Substitutions in a nanobody against an OprD family porin

The target is an OprD family outer membrane porin from Pseudomonadaceae: SPYLLTNAQLGKFVNAGESTWVAGYAYDFAKAGLPGLKAGVTYYSGDSIDAAGNDHKEWERDFRLDYAVQSGLFKGVGFTWRSAMARGNDARDRDENRLIVNYSLPLF

The starting nanobody, numbered sequentially like the target, is: QVQLVESGGGSVQAGGSLRLSCAASGSNFDIDANGWYRQAPGKQRELVAAISYLGIKNYADFVKGRFTISRDNAKNTVYLQMNSLKPEDTAVYYCKALALDLEGSYGFYDYWGQGTQVTVSS

Co-folded model of the target and the binder:
Amino acid sequence: SPYLLTNAQLGKFVNAGESTWVAGYAYDFAKAGLPGLKAGVTYYSGDSIDAAGNDHKEWERDFRLDYAVQSGLFKGVGFTWRSAMARGNDARDRDENRLIVNYSLPLF
Amino acid sequence: QVQLVESGGGSVQAGGSLRLSCAASGSNFDIDANGWYRQAPGKQRELVAAISYLGIKNYADFVKGRFTISRDNAKNTVYLQMNSLKPEDTAVYYCKALALDLEGSYGFYDYWGQGTQVTVSS
């Protein structure tokens, strides 16, 4: 299931004048004593019109959690969970969950 | 770091059509949303159309029904099909991407293209 960081500090929701359809916030938990752990969330709001001219209102919440192994044999291995969910007043629900494993090699 | 390049602008007569393209390139980023904005001389930049990660679309009231935003994920390119153009649509059109920087500072940033001129004559 998705994980939402409701105690996150204010982000782009308070930025004046740039966008009214999307806002996002990201936090690096290193400052809270959890190095390698990072999270982000975005929220979207939008309209669509079907072939009959009816106005449909939709919204989308995209969440991600990233973790990078900080030491040991697997240092450089990372994990990402991305969970996106879209809903609307008259639209079918859409969900996507991805788990991604990656490895970053030092070039030096 | 995301670089955005617009193309497809130009001059047309009223009632005509143009298709704008915005190709994104770079490394170590994830694009979360795309949008098209416009700015006419002496006016503030305003949203024209936007598309979310899952494809939710948003249109400004003045262009709904005439313009269609779409995205080709394989080409990392967002489009704006503009039909039934009016002289009031004359402006510089800018592509925007909201992207998460996966390297360095972990955070969401707005990236903008350089703009492409659209001119609609009577």
């Amino acid at each position: 299931s998705p994980y939402l960081l409701t105690n996150a500090q204010l982000g782009k929701f308070v930025n004046a004048g740039e966008s009214t359809w999307v806002a996002g916030y990201a936090y690096d938990f290193a400052k809270a004593g959890l190095p390698g752990l990072k999270a982000g969330v975005t929220y979207y709001s939008g309209d669509s019109i079907d072939a009959a001219g009816n106005d449909h209102k939709e919204w989308e919440r995209d969440f991600r959690l990233d973790y990078a192994v900080q030491s040991g044999l697997f240092k450089g291995v990372g994990f990402t969970w991305r969970s996106a969910m879209a809903r609307g007043n008259d639209a079918r629900d859409r969900d996507e969950n991805r788990l991604i494993v990656n490895y970053s090699l030092p070039l030096f | 770091q995301v670089q955005l390049v617009e193309s497809g602008g130009g001059s047309v007569q009223a009632g005509g059509s143009l298709r704008l393209s915005c190709a994104a390139s770079g490394s170590n980023f994830d694009i979360d949303a795309n949008g098209w904005y416009r700015q006419a001389p002496g006016k503030q930049r305003e949203l024209v159309a936007a598309i979310s990660y899952l494809g939710i679309k948003n249109y400004a009231d003045f262009v709904k029904g005439r313009f269609t935003i779409s995205r080709d994920n394989a080409k990392n390119t967002v489009y704006l099909q503009m039909n039934s153009l009016k002289p009031e649509d004359t402006a510089v059109y800018y592509c925007k991407a909201l992207a998460l920087d996966l390297e360095g500072s972990y955070g969401f940033y707005d990236y903008w293209g350089q703009g492409t001129q659209v001119t609609v004559s009577s």

All structures and outcomes here are computational predictions, and none is an experimental measurement.

Round 1. N58K, in the nanobody's CDR2, is predicted to diminish binding sharply. In the starting design, Asn58 hydrogen-bonds to the backbone of target Ser45. Lysine is longer and positively charged, and may be unable to reproduce that bond here. The variant cannot be placed reliably on the target, so its new contacts are unknown. The starting sequence remains the working design.

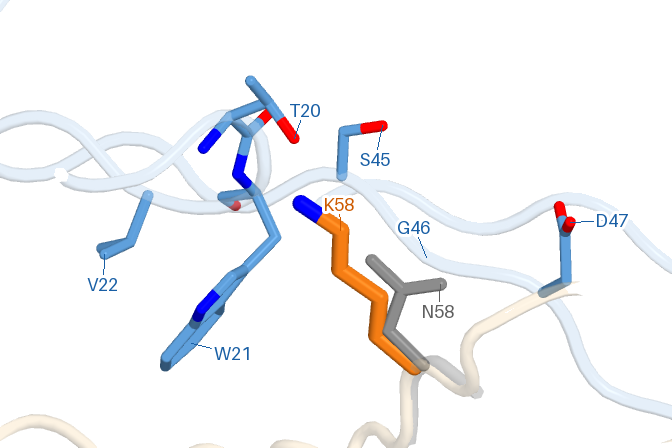
N58K overlaid on the starting pose near target Trp21, Ser45 and Asp47, with the old side chain gray, the new one orange and target residues blue. These views use one predicted model apiece and draw its polar contacts as dashes; the text follows the consensus of the predictions, so the two can differ.

Round 2. With D32E in CDR1, K57F in CDR2 and Y106H in CDR3, predicted affinity falls steeply. Asp32 forms a salt bridge with target Arg82, while Lys57 only grazes target Gly46 and Asp47. Tyr106 lies against target Ala26, Lys38 and Ala39 and hydrogen-bonds to Asp66, a reach that the shorter histidine may lack. No dependable complex emerges, and the loss cannot be assigned to any one substitution.

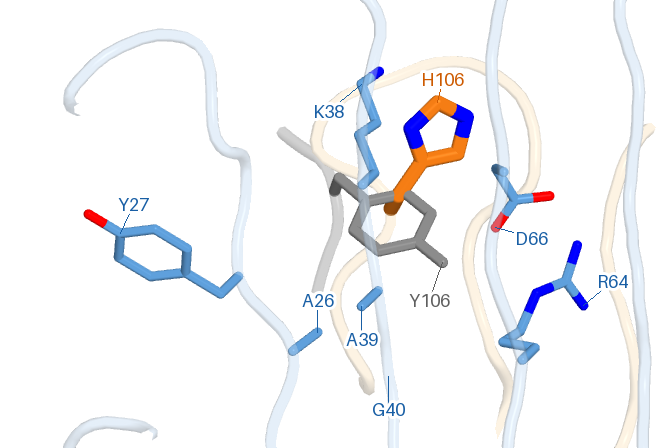
Y106H overlaid on the starting pose beside target Ala26, Lys38, Ala39 and Asp66.

Round 3. G55T, in CDR2, is predicted to diminish binding greatly. Gly55 makes only marginal contact with target Glu60 and Arg94, and the variant has no trustworthy binding mode. Glycine can adopt backbone angles that a β-branched threonine resists, so its role may be to shape the loop.

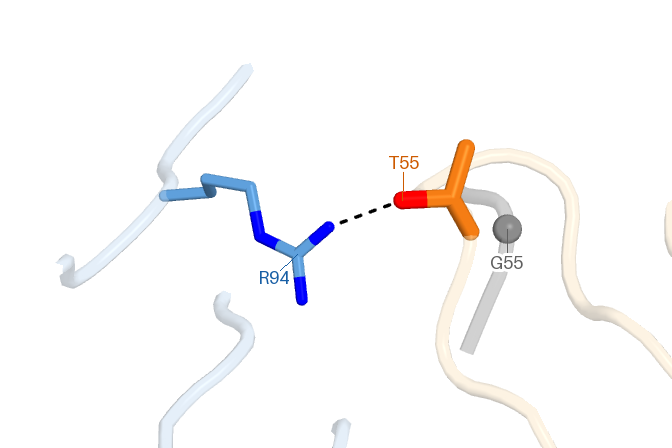
G55T and target Arg94.

Round 4. L102V shortens a CDR3 side chain, and predicted affinity drops far below that of the working design. Leu102 merely brushes target Arg64, and the valine variant's position is uncertain. So faint a contact does not explain so large a loss.

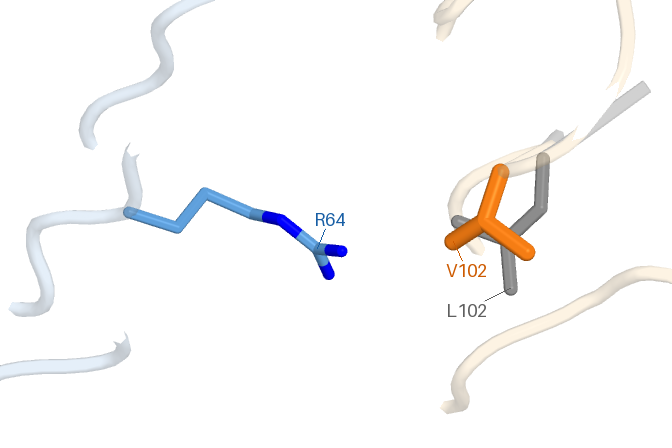
L102V and target Arg64.

Round 5. Together, I31Y in CDR1, Y53K in CDR2 and L100N in CDR3 are predicted to diminish binding severely. Tyr53 rests against target Asp62, Arg82, Ala84 and Glu96 and hydrogen-bonds to Glu96 and Arg98. Lysine gives up the ring and brings positive charge near those arginines. Ile31 skims target Arg82, and Leu100 leans on target Arg64. Without a credible model of the variant, any of the substitutions could be responsible.

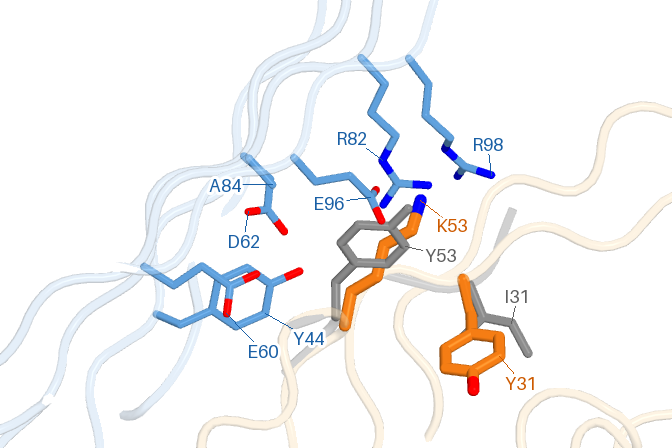
Y53K and I31Y overlaid on the starting pose near target Asp62, Arg82, Glu96 and Arg98.

Round 6. Combining L54F and G55A in CDR2 with Y106R in CDR3 makes predicted affinity fall heavily. Leu54 fits against target Glu60, Ala84, Met85, Ala86 and Arg94, where phenylalanine may be too bulky. Arginine at 106 could repel target Lys38, and alanine could restrict the loop at 55. These remain guesses, since the variant finds no convincing placement.

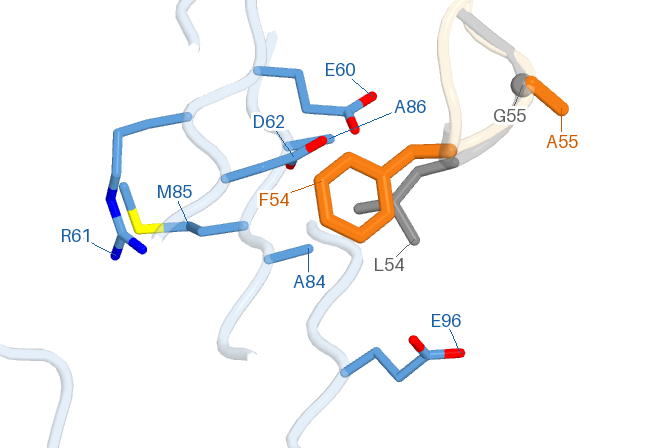
L54F and G55A overlaid on the starting pose beside target Glu60, Ala84, Met85 and Ala86.

Round 7. L100D, in CDR3, brings a large fall in predicted affinity. Leu100 lies against target Arg64. Aspartate might pair with that arginine in principle, but no reliable complex is obtained. Both polar replacements tried here occur in much poorer designs, which suggests that the leucine's nonpolar surface is useful.

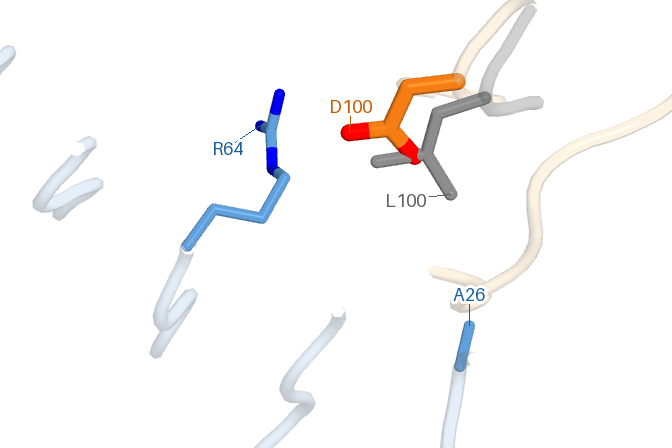
L100D overlaid on the starting pose near target Ala26 and Arg64.

Round 8. Y109E, also in CDR3, is predicted to diminish binding drastically. Tyr109 hardly reaches target Lys12, and the glutamate variant cannot be positioned with confidence despite its complementary charge. The contacts offer little explanation, although the ring might support the nanobody's own loop.

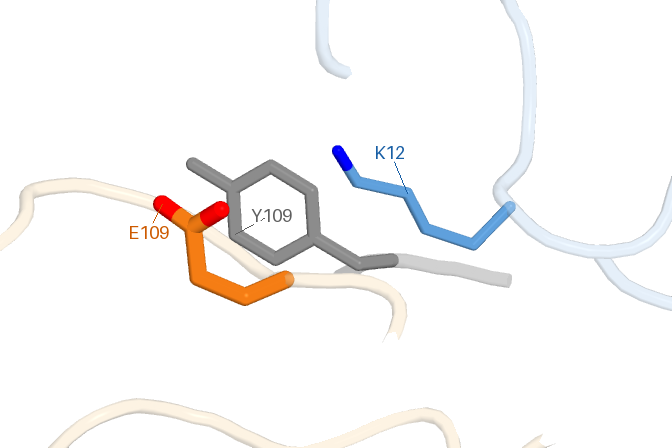
Y109E and target Lys12.

Round 9. G107Q, in CDR3, is predicted to boost binding. Gly107 just grazes target Ala26, and glutamine extends this light contact to Thr6 and Asn7. The nanobody also shifts: its Tyr37 meets target Phe13, its Ala33 trades target Tyr44 for Val22, and its Ala50 gains a backbone hydrogen bond to Tyr44. Binder Ile56 loses contact with target Trp59 and Glu60. The benefit may come more from this reseating than from the glutamine's own contacts. G107Q enters the working design.

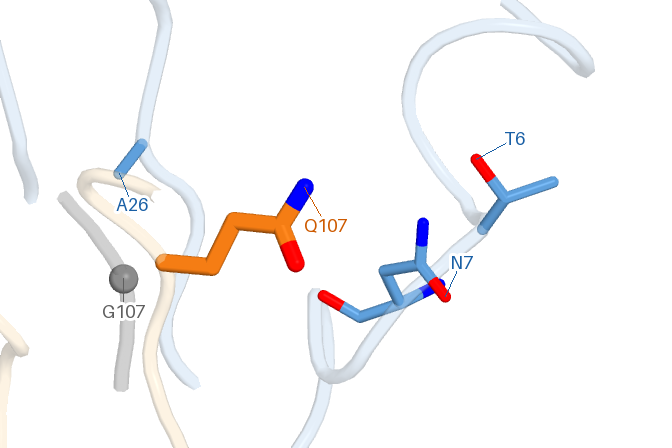
G107Q with target Thr6, Asn7 and Ala26.

Round 10. N58K is tried on this new background, and predicted affinity falls sharply. Asn58 now hydrogen-bonds to target Tyr44 and sits against Tyr44 and Gly46. The lysine variant again lacks a dependable placement, possibly because this arrangement, like the starting one, suits a compact amide.

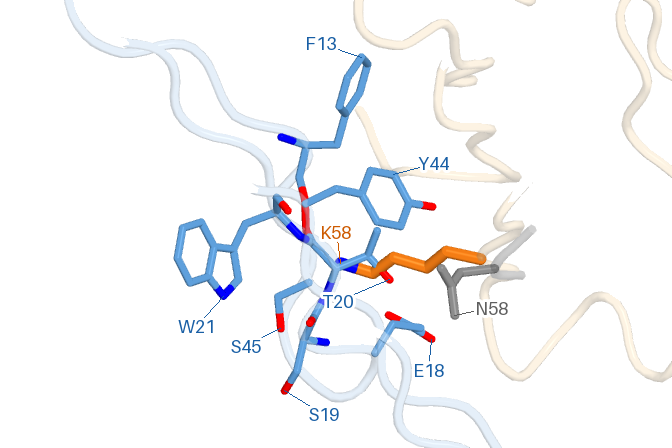
N58K overlaid on the working design's pose near target Trp21, Tyr44 and Ser45.

Round 11. I56L, in CDR2, leaves predicted affinity about the same. Ile56 contacts target Tyr44, Glu58 and Ala86. Leucine keeps these, adds Trp59 and Arg94, and makes a backbone hydrogen bond to Tyr44. The site appears to accept either nonpolar shape, and extra contacts need not improve a design. The working design keeps isoleucine.

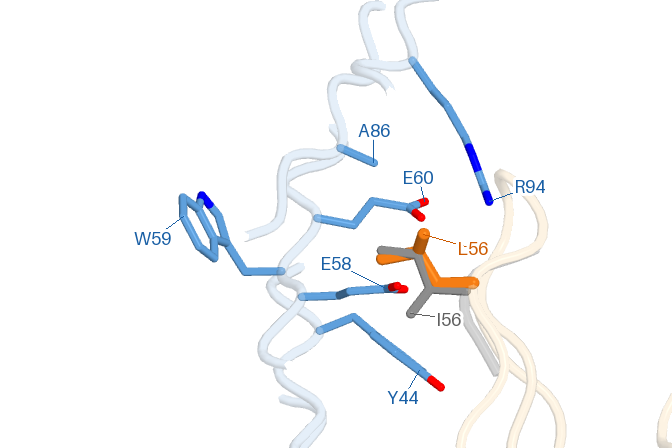
I56L among target Tyr44, Glu58, Trp59, Ala86 and Arg94.

Round 12. G55A, now made alone, is predicted to diminish binding greatly. The backbone of Gly55 hydrogen-bonds to target Arg94 in the working design, while the alanine variant has no well-defined binding mode. Even a methyl group is costly, supporting the inference that this spot needs glycine's flexibility or small size.

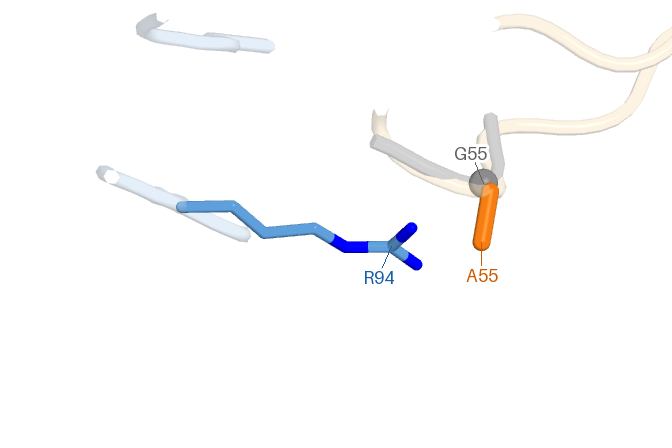
G55A overlaid on the working design's pose beside target Arg94.

Round 13. With D30F in CDR1 and both G55L and N58L in CDR2, predicted affinity falls a long way. Phenylalanine cannot form the salt bridges that Asp30 makes with target Arg64 and Arg82, and leucine cannot supply Asn58's side-chain hydrogen bond to target Tyr44. The variant cannot be placed reliably. Losing Gly55 might suffice, given rounds 3 and 12, so the other costs are unknown.

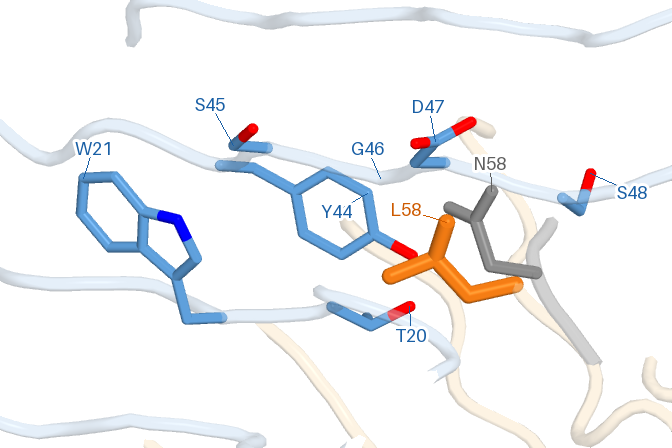
N58L overlaid on the working design's pose near target Tyr44, Ser45 and Gly46.

Round 14. G35V in CDR1, with Y53H and L54V in CDR2, produces little change in predicted affinity. His53 keeps the hydrogen bond to target Glu96 and contact with Asp62 and Arg82. Val54 touches less of the target than leucine but retains the backbone hydrogen bonds to Glu60 and Arg94. Val35 loses glycine's faint contact with target Phe13, and binder Asn58 gains a hydrogen bond to target Ser48. The preserved bonds may explain the tolerance. None of these substitutions is kept.

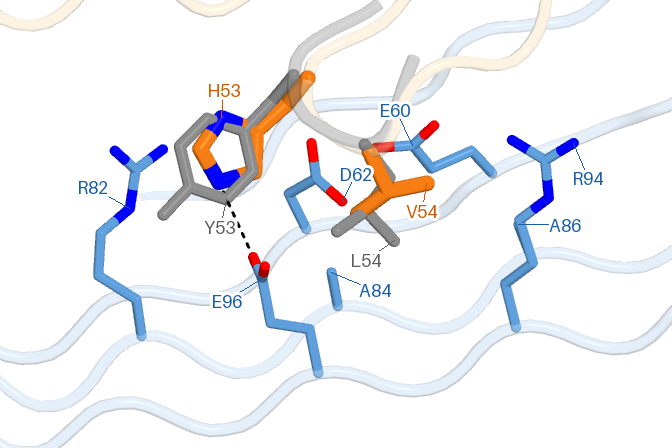
L54V and Y53H with target Glu60, Asp62, Arg82, Arg94 and Glu96.

Round 15. F108I, in CDR3, is predicted to diminish binding severely. Phe108 spreads across target Gly24, Tyr25, Ala26, Val41 and Thr42, whereas isoleucine retains only Gly24. Binder Ile56 regains target Trp59 and Glu60, but other contacts are lost. Glycine and alanine leave a shallow surface on the target strand, which a flat ring probably covers better than a branched chain.

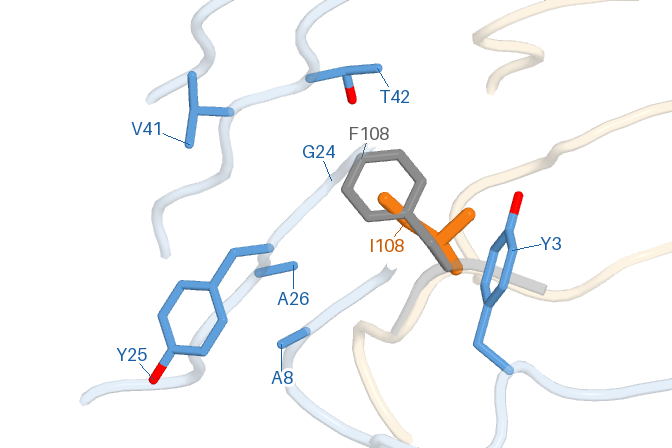
F108I against target Gly24, Tyr25, Ala26, Val41 and Thr42.

Round 16. I31L, in CDR1, causes a steep fall in predicted affinity. Ile31 only skims target Arg82, and the leucine variant yields no credible complex. That contact does not account for the result, though isoleucine's branching could help organize the loop.

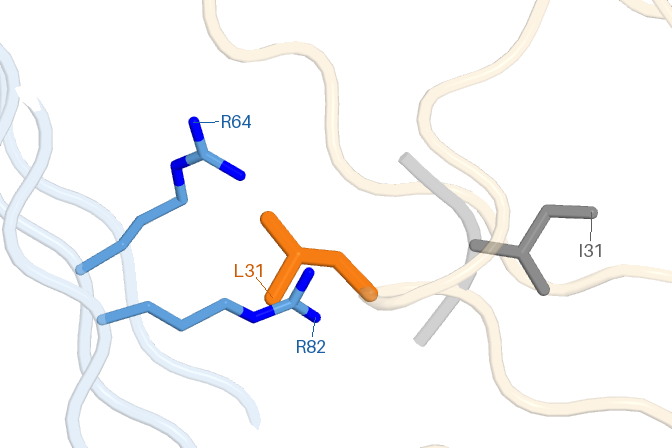
I31L overlaid on the working design's pose near target Arg64 and Arg82.

Round 17. When A33P in CDR1, N58K in CDR2 and S105T in CDR3 are combined, predicted affinity rises. Pro33 gives up alanine's contacts with target Phe13 and Val22, and position 105 has no lasting target contact before or after. Lys58 loses the bond to target Tyr44 and lightly touches Ser19, Ser45, Gly46 and Asp47. The nanobody shifts, so that its Asp32 leaves target Thr42, escapes the like charge of Asp62 and hydrogen-bonds to Tyr44, while its Ile56 recovers target Trp59 and Glu60. Since N58K alone is costly in rounds 1 and 10, its partners may permit an arrangement that accommodates lysine. No single substitution can be credited, and all three join the working design.

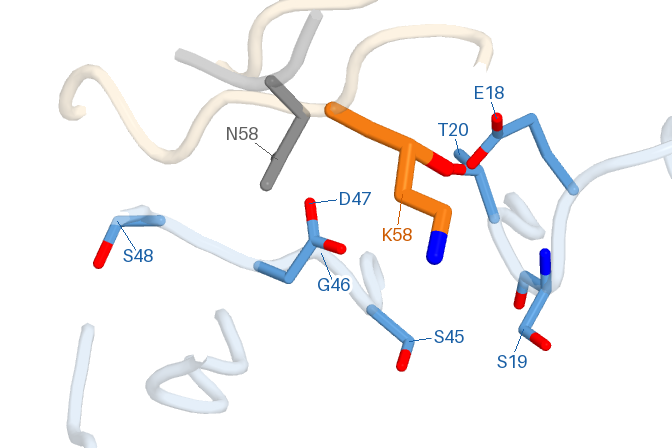
N58K near target Ser19, Ser45, Gly46 and Asp47.

Round 18. D32N in CDR1, I56L in CDR2 and L102T in CDR3 leave predicted affinity essentially level. Asn32 loses the hydrogen bond to target Tyr44 and only brushes Arg82. Leu56 exchanges target Ala86 for Trp21 while keeping Glu58, Trp59 and Glu60. Thr102 grazes target Lys38 and Arg64, loosening leucine's contact with Arg64, and binder Phe108 gains target Val41. Gains and losses may offset each other, and the working design stays unchanged.

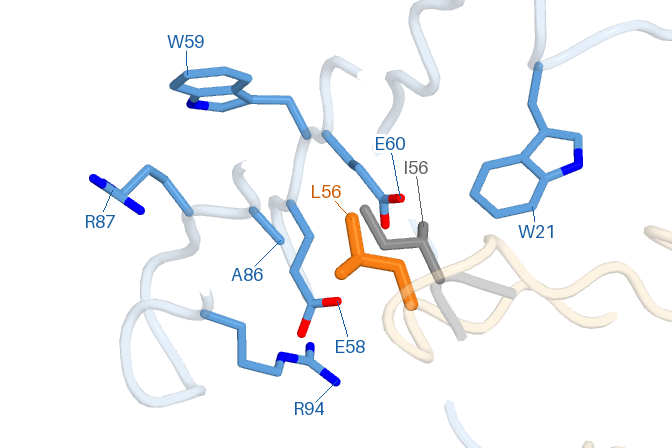
I56L among target Trp21, Glu58, Trp59, Glu60 and Ala86.

The best design is that of round 17, carrying A33P, N58K, S105T and G107Q. It is predicted to bind far better than the start, with moderate confidence in the modelled interface. Its sequence is: QVQLVESGGGSVQAGGSLRLSCAASGSNFDIDPNGWYRQAPGKQRELVAAISYLGIKKYADFVKGRFTISRDNAKNTVYLQMNSLKPEDTAVYYCKALALDLEGTYQFYDYWGQGTQVTVSS

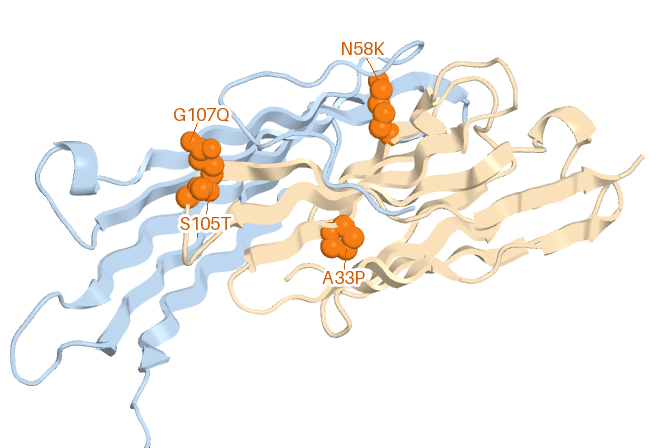
The final complex, with the target pale blue, the nanobody pale orange and the side chains that differ from the start as orange spheres.

Against this target, the predictions favor aromatic CDR3 side chains lying across the strands. Binder Phe108 covers target Gly24, Tyr25 and Ala26, and has the clearest individual support. Binder Tyr106 rests near target Lys38 and hydrogen-bonds to Asp66. In CDR1, Asp30 pairs with target Arg64 and Arg82, although neither it nor Tyr106 is tested alone.

In CDR2, the predictions favor a hydrogen-bonding ring at 53 for target Glu96, aliphatic side chains at 54 and 56 around target Glu60 and Ala86, and glycine at 55. Binder Ser52 and the backbone at 54 supply hydrogen bonds to target Glu60. Glutamine is preferred to glycine at binder position 107, while lysine at 58 is favored only alongside Pro33 and Thr105.

The predictions argue against adding a side chain at binder position 55, removing the ring at 108, or placing acids at 100 or 109. They also disfavor I31L and L102V as single substitutions, so a residue that scarcely meets the target is not necessarily free to change.